# Nanobody mutations at the helical face of a Rhodococcus BON domain

A binder at this site must cover exposed aromatic and aliphatic side chains while accommodating the charged groups scattered around them. The target is a BON domain-containing protein from Rhodococcus, and the sequence shown may be a single domain of it.

Target: MEFESRLPQYVVAHIRRVFAEDPRTSELGVRVSIRGETVHLSGEVSTQHRKHELESIVAEIYPDVQVHNDIHVVSSAEPQPECEDLT

Starting nanobody (VHH): DVQLVESGGGLVHPGGSLRLSCAASGRTPGIIAIGWFRQAPGKDREFVAAILWLSGDTYYADSVQGRFTISRDNDKNSVYLQMNSLKPEDTAVYYCAALTAIKPVLEPENYKYWGRGTQVTVSS

Structure prediction before any mutation:
Amino acid sequence: MEFESRLPQYVVAHIRRVFAEDPRTSELGVRVSIRGETVHLSGEVSTQHRKHELESIVAEIYPDVQVHNDIHVVSSAEPQPECEDLT
Amino acid sequence: DVQLVESGGGLVHPGGSLRLSCAASGRTPGIIAIGWFRQAPGKDREFVAAILWLSGDTYYADSVQGRFTISRDNDKNSVYLQMNSLKPEDTAVYYCAALTAIKPVLEPENYKYWGRGTQVTVSS
Repeated sequence: MEFESRLPQYVVAHIRRVFAEDPRTSELGVRVSIRGETVHLSGEVSTQHRKHELESIVAEIYPDVQVHNDIHVVSSAEPQPECEDLT
Repeated sequence: DVQLVESGGGLVHPGGSLRLSCAASGRTPGIIAIGWFRQAPGKDREFVAAILWLSGDTYYADSVQGRFTISRDNDKNSVYLQMNSLKPEDTAVYYCAALTAIKPVLEPENYKYWGRGTQVTVSS
């Protein structure tokens, strides 16, 4: 409904600002959106700890809002092929 | 854990004005909207007005549009309802309530925190 469309916009903006301002959680690849009555987190982070931290920050601001955490953890220890080390 | 306290109710003649206040305390950063609702004896609670906490966007019931103004003081955790051109039909207990979930602002069942109410009586 049209009058409810402004609720998601300002909630998203507030969460994005909090994420940008926290030096422990400034993630360039994390996106925040609203679908229905739920905050959706998506994107990629380097650790499971960071994934949980971002969700916890939302729960601290909005304890009565449902959060769906679709963030993928992508290992920062990307291995080089071992055979490349010998060459 | 939001606490809400209404004030400013009273008795006025038709055509008069009142200003209600709603003081919020506790976990106020989690408030999404403050709504005013009213309940006359023998009736269900009805939506009057709402304001989004951060943006200041406002919503009004058709019956009060143009007569009532909801506002928020940015420096305080208080919301005000200025009620002008009051009619006997506006007689009710007025409640403020806090919305803390992403849900429609018009429906009283969506509001988790409620004040105790303040009586407004409009009569000759």

Residues are numbered sequentially along each chain, not by an antibody scheme, and all mutations are in the binder. The structures and binding changes described here are a model's predictions, not experimental observations.

At the start, the binder's CDR1 lies against target Tyr10, Val11 and Tyr62, and CDR2 runs along the helix from target Phe3 to His14. CDR3 places Ile102 among target Val11, Ile34, Glu37 and Val65, with Thr100 and Lys112 beside target Asp64. Each variant is built on, and compared with, the best design so far.

## The CDR loops and the acidic edge

With P29S+G30V+A101H+K112N, predicted binding is much weaker. Binder Lys112 originally forms a salt bridge with target Asp64, whereas the other mutated residues only graze the target. Asparagine cannot supply that charge, a plausible cost, but the variant has no reliably modelled pose, so its contacts cannot be examined.

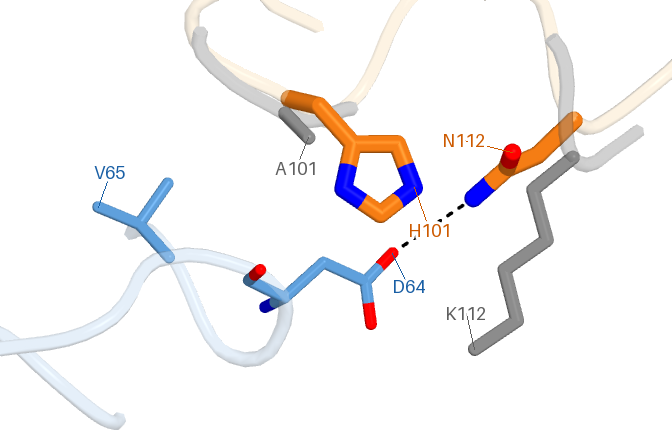
A101H and K112N near target Asp64 and Val65, with old side chains in gray, new ones in orange and target residues in blue. Here and below, any dashes link polar atoms that lie close in one sampled model; only those that persist from model to model count as bonds in the text.

R27K+A33E+Y59I+T100H is predicted to be deleterious. Binder Lys27 loses arginine's hydrogen bond to the backbone of target Glu60, and His100 loses threonine's to target Asp64. Ile59 exchanges target Arg6 for Met1, while Glu33 brings a charge near target Phe3. The lost hydrogen bonds may matter, though none of these changes is isolated.

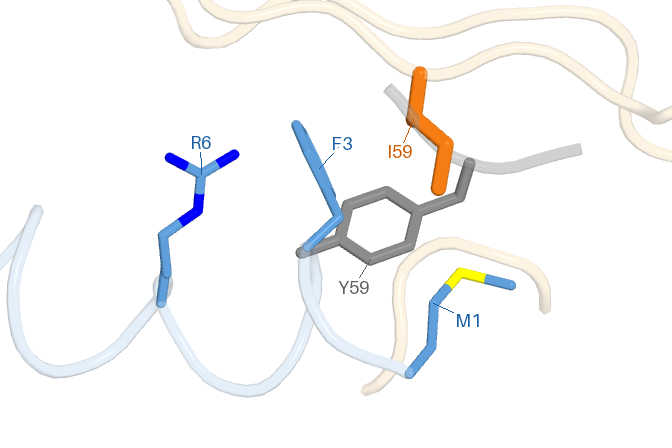
Y59I beside target Met1, Phe3 and Arg6.

For P29I+G30S, the predicted effect is positive, and both mutations are carried forward. Binder Ile29, like the proline, only brushes target His14, Ile61 and Tyr62. Ser30 gains a hydrogen bond to the backbone of target Ile61, making this small polar residue the likelier source of the gain.

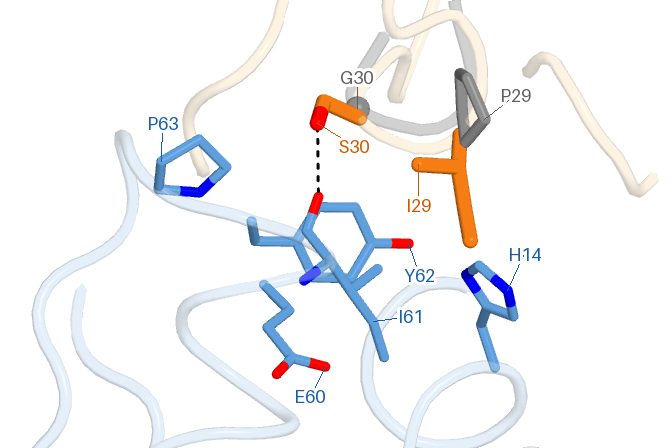
G30S and P29I near target His14, Glu60, Ile61, Tyr62 and Pro63.

## CDR3 and the target's N-terminal helix

V105P is computed to be favorable and joins the best design so far. Binder Val105 rests on target Phe3 and makes a backbone hydrogen bond to Glu4. Proline gives up that bond but fits against target Phe3, Glu4 and Leu7 together. Broader packing, perhaps helped by a stiffer loop, appears to outweigh the loss.

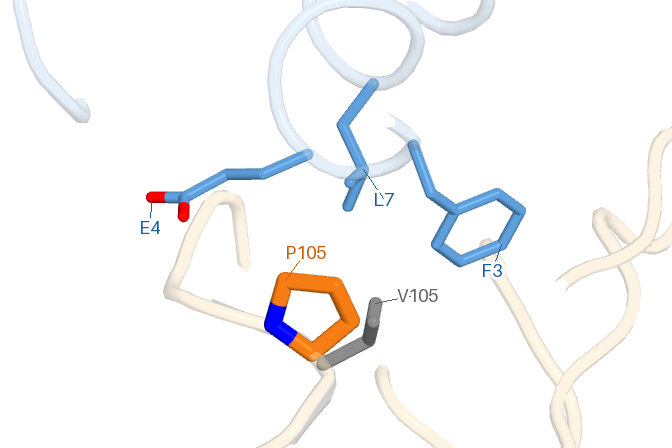
V105P against target Phe3, Glu4 and Leu7.

Predicted binding is reduced by I29P+P104T. Binder position 29 stays peripheral. Thr104 adds a hydrogen bond to target Glu4, but its neighbor Pro105 loses contact with that glutamate, and binder Lys103 loses its salt bridge to target Glu37. Removing Pro104 may unsettle this turn of CDR3.

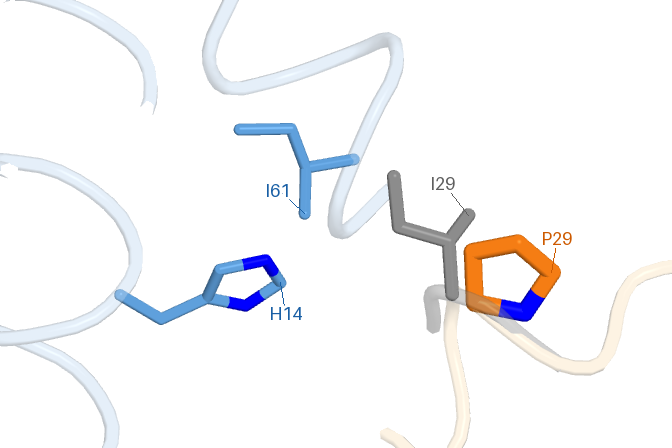
I29P near target His14 and Ile61.

## CDR2 and the surface around target Arg6 and Tyr10

I29N+I32L+L54D+P104N has a strongly negative predicted effect. Binder Leu54 lies on target Tyr10 and His14 and makes a backbone hydrogen bond to Tyr10, while Asp54 retains only a glancing contact. Leu32 shifts from target Tyr10 to Leu7, and Asn29 remains marginal. Asn104 hydrogen-bonds to target Glu4, but the binder's Lys103 salt bridge is again lost. Uncovering the tyrosine and putting a carboxylate beside it probably contributes.

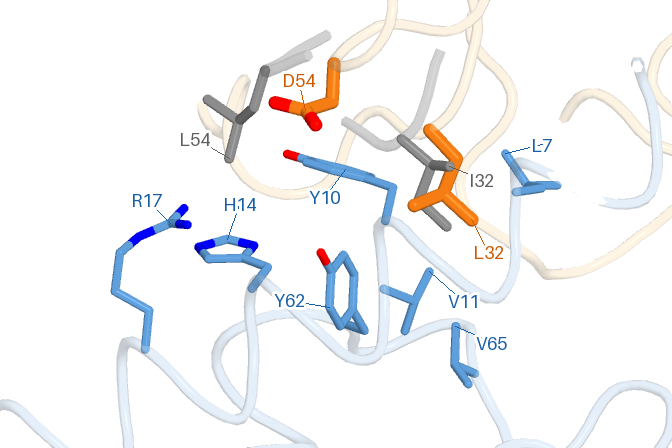
I32L and L54D near target Leu7, Tyr10, Val11, His14 and Tyr62.

D57E+P104T is computed to be unfavorable. Binder Glu57 preserves the salt bridge with target Arg6 and adds a hydrogen bond to Tyr10. However, Thr104 makes no lasting contact where proline touched target Glu4, and binder Ile31 and Ile32 lose interactions with target Tyr10. The conservative acid exchange seems the less likely cause.

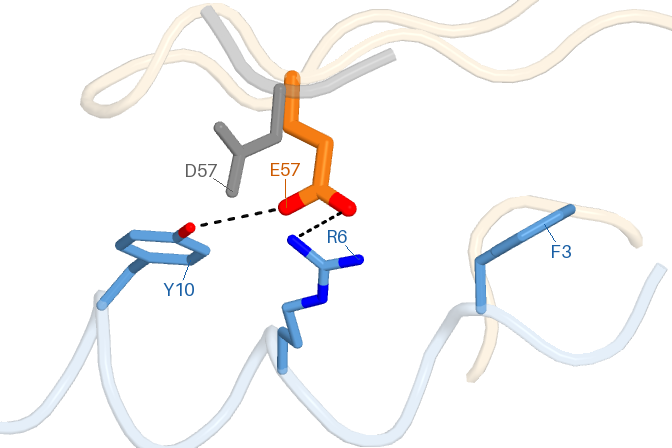
D57E beside target Phe3, Arg6 and Tyr10.

With S55I+P104T, predicted binding is weaker. Binder Ile55 reaches target Arg6 and Tyr10, and Thr104 moves from target Glu4 to Phe3. Meanwhile binder Ala50 and Leu52 lose target Phe3, and Leu52 also leaves Tyr10. The recurring declines suggest a role for Pro104, although it is never mutated alone.

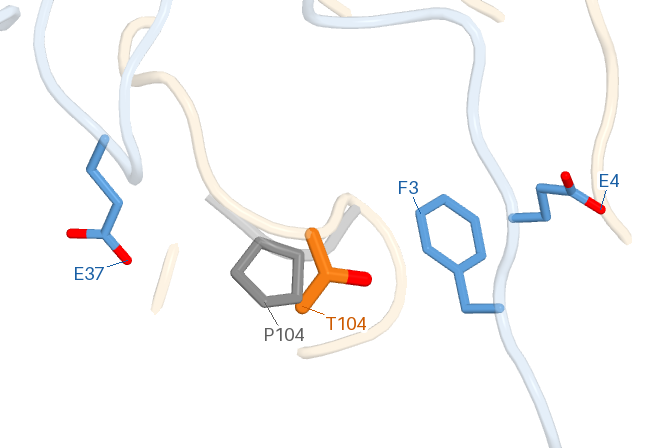
P104T near target Phe3, Glu4 and Glu37.

D57F+Y59L is predicted to be neutral and is not retained. Binder Phe57 replaces the salt bridge with packing on target Glu2, Phe3 and Arg6, and Leu59 stays on Phe3 as the tyrosine did. Added surface contact may compensate for the missing charge pair.

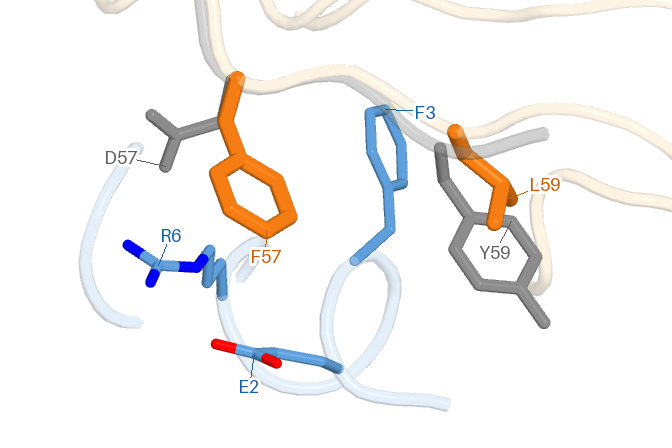
D57F and Y59L against target Glu2, Phe3 and Arg6.

## Nonpolar contacts and margins of CDR2 and CDR3

The predicted effect of L54F+Y59F+I102P+P105A is negative. Binder Phe54 keeps the packing on target Tyr10 and His14 but loses the backbone hydrogen bond, and Phe59 remains on target Phe3. Pro102 no longer reaches target Val11. Ala105 regains the backbone bond to target Glu4 but stops packing on Glu4 and Leu7. The smaller CDR3 side chains may leave this surface underfilled.

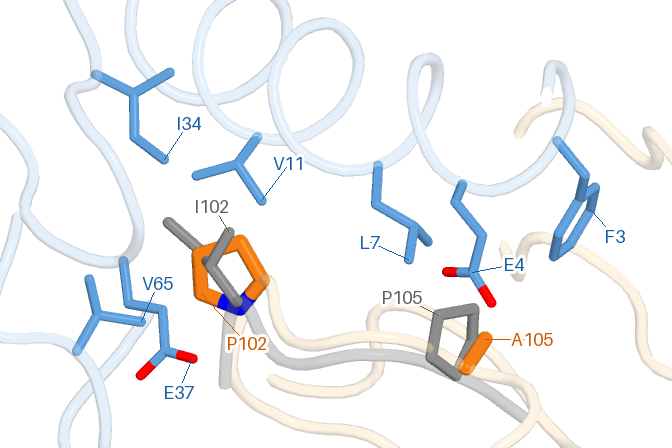
I102P and P105A near target Phe3, Glu4, Leu7, Val11, Ile34, Glu37 and Val65.

A50M+A101L is predicted to be deleterious. The larger side chains keep the alanines' partners, target Phe3 and Asp64 respectively, and find no new ones. Binder Thr100 stops packing on target Asp64 and binder Asp57 on target Arg6, suggesting that the extra bulk displaces other contacts.

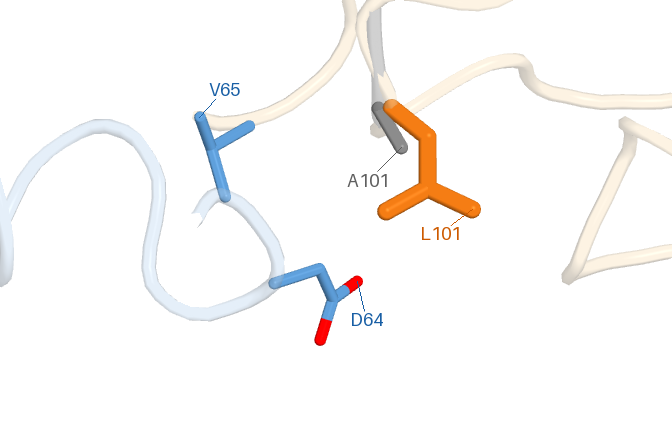
A101L beside target Asp64 and Val65.

L52M+S55N leaves predicted binding essentially unchanged and is not carried forward. Binder Met52 covers target Phe3, Arg6, Leu7 and Tyr10 just as leucine does, consistent with their similar size and character. Asn55 sits closer to target Tyr10, while binder Ile31 loses its backbone hydrogen bond to that residue.

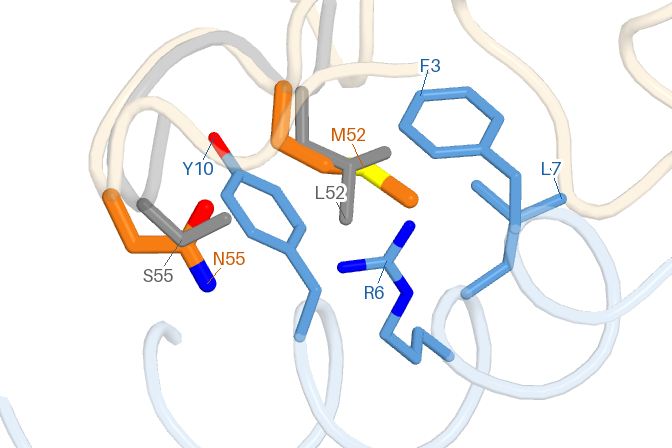
L52M and S55N along target Phe3, Arg6, Leu7 and Tyr10.

L106N is computed to be unfavorable. Binder Leu106 has no persistent target contact at this stage, whereas asparagine touches target Phe3. That contact comes as binder Ala50 and Leu52 lose the same ring, so a polar amide may disturb the nonpolar surroundings of the phenylalanine.

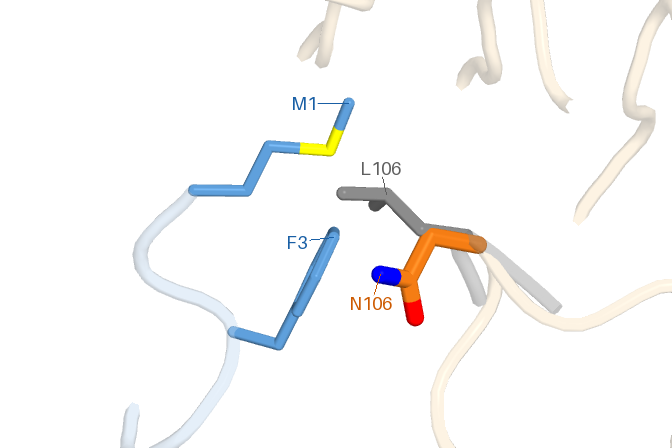
L106N near target Met1 and Phe3.

With E107R, predicted binding is about the same, and the best design so far keeps glutamate. Neither side chain engages the target consistently, which probably explains why reversing the charge matters so little.

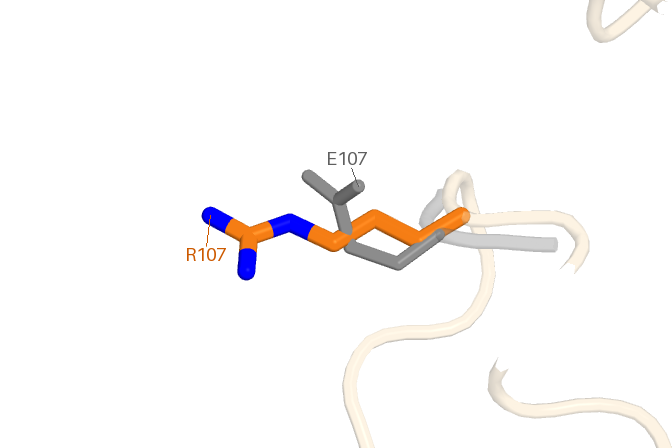
E107R, with no target residue close enough to be drawn.

## The patches at target Tyr10, Phe3 and Val11

Predicted binding is improved by I29P+L54M+D57E+E107R, and all of these mutations are carried forward. Binder Met54 preserves leucine's interactions with target Tyr10 and His14, and Glu57 keeps the salt bridge to target Arg6. Pro29 is marginal and Arg107 stays clear of the target. The gains lie elsewhere: binder Ala33 and Phe47 now meet target Phe3 as Leu52 leaves it, and binder Ile102 reaches target Pro8. This suggests a subtle reseating that cannot be credited to any one mutation.

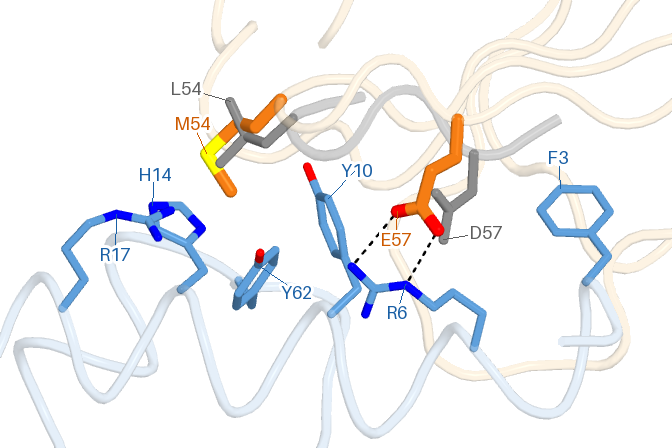
L54M and D57E near target Phe3, Arg6, Tyr10, His14 and Arg17.

I31L+L52H+M54I+P105I is predicted to be strongly deleterious. Binder Ile54 keeps target His14 but loses both packing and the hydrogen bond at Tyr10, and Ile105 only skims the target surface that proline covered. His52 brings a polar ring against target Leu7 and Tyr10, while Leu31 stays peripheral. Binder Arg27 also loses its bond to target Glu60. Several weakened contacts probably add up.

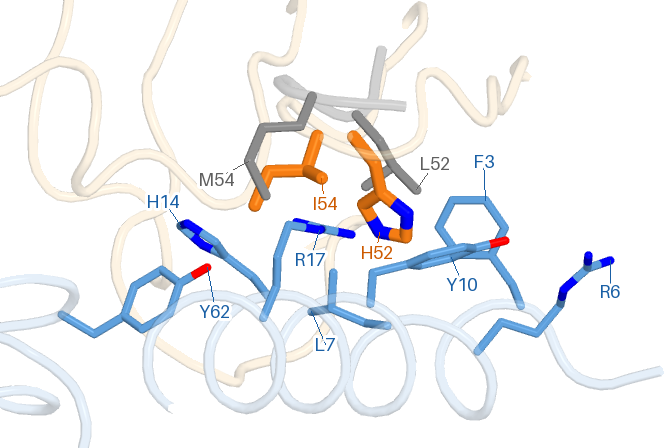
M54I and L52H near target Phe3, Arg6, Leu7, Tyr10 and His14.

For I102L+K112I, predicted binding is greatly reduced. Binder Leu102 keeps most of isoleucine's partners, exchanging target Pro8 for Leu7. Ile112 still touches target Asp64 but cannot pair with its charge, and binder Ala33, Phe47 and Leu106 lose target Phe3. As with K112N, the missing salt bridge is a likely but unisolated cause.

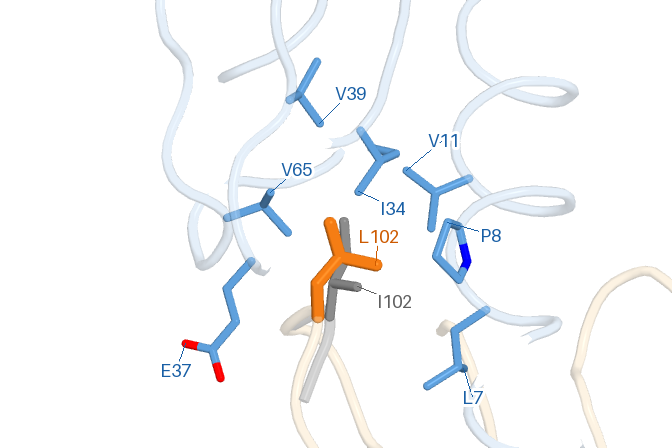
I102L among target Leu7, Pro8, Val11, Ile34, Glu37 and Val65.

The double reversion P105V+R107E is computed to be highly unfavorable. Binder Val105 retains target Phe3 but loses Glu4 and Leu7, and binder Ala33, Phe47 and Ala50 all come away from target Phe3. Position 107 remains out of contact. The earlier single mutations point to the loss of Pro105 as the main cause.

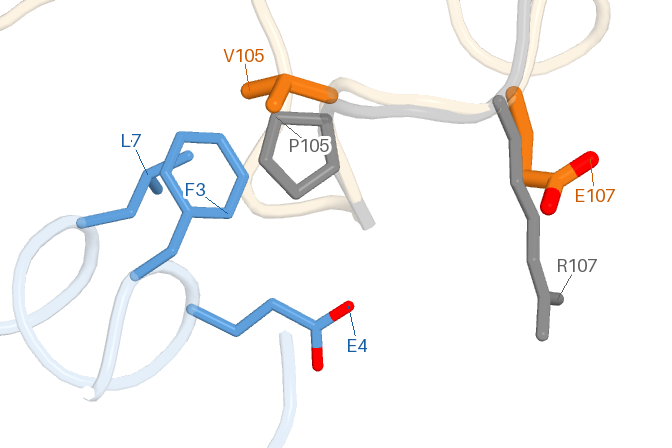
P105V and R107E, shown with target Phe3, Glu4 and Leu7.

L52F has a negative predicted effect. Binder Leu52 here contacts only target Tyr10, while phenylalanine also reaches Phe3, Arg6 and Leu7. In exchange, binder Ala33 and Phe47 lose target Phe3, and binder Leu99 loses target Leu7. The rigid ring may crowd out packing that its neighbors otherwise provide.

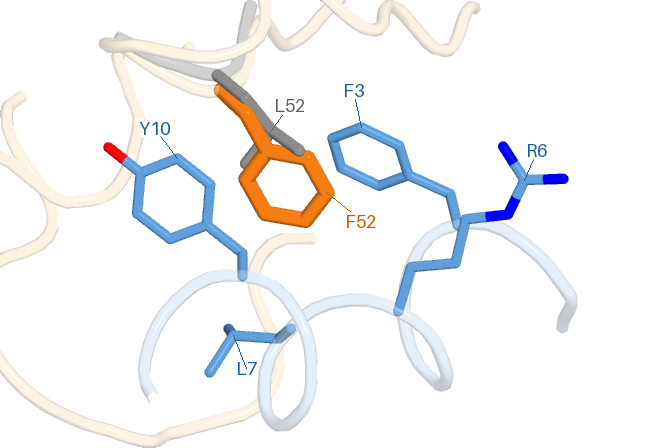
L52F against target Phe3, Arg6, Leu7 and Tyr10.

## The complete interface

The best design overall carries G30S+L54M+D57E+V105P+E107R, with position 29 back to its original proline. Its predicted binding is much stronger than that of the starting nanobody, and its interface is modelled with confidence.

Final design: DVQLVESGGGLVHPGGSLRLSCAASGRTPSIIAIGWFRQAPGKDREFVAAILWMSGETYYADSVQGRFTISRDNDKNSVYLQMNSLKPEDTAVYYCAALTAIKPPLRPENYKYWGRGTQVTVSS

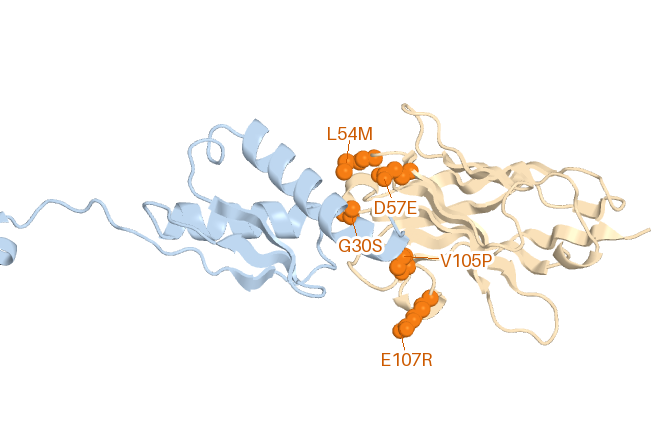
The final complex, with the target in pale blue, the binder in pale orange and side chains that differ from the start as orange spheres.

The predictions favor close nonpolar packing around target Phe3, supplied by binder Ala33, Phe47, Ala50, Tyr59, Pro105 and Leu106. Proline at 105, which also covers target Glu4 and Leu7, has the clearest individual support, and keeping binder Pro104 appears helpful. Target Tyr10 is best served by aliphatic side chains: isoleucine at binder position 32 and leucine or methionine at 52 and 54. Binder Ile102 fills the patch around target Val11, Ile34 and Val65.

Around this core, the favored design pairs binder Lys112 and Thr100 with target Asp64, and binder Lys103 with target Glu37. Binder Arg27 and Ser30 hydrogen-bond to the backbone of target Glu60 and Ile61, respectively. An acid at binder position 57 suits target Arg6, although phenylalanine is tolerated alongside Y59L, and positions 29 and 107 appear permissive.

The predictions argue directly against phenylalanine at binder position 52 and asparagine at 106. Less directly, since these changes come in combinations, they disfavor replacing either CDR3 proline, removing the charge at 112, placing an acid at 54, and enlarging the alanines at 50 and 101. Above all, they warn against adding a local contact at the expense of the packing already shared around target Phe3 and Tyr10.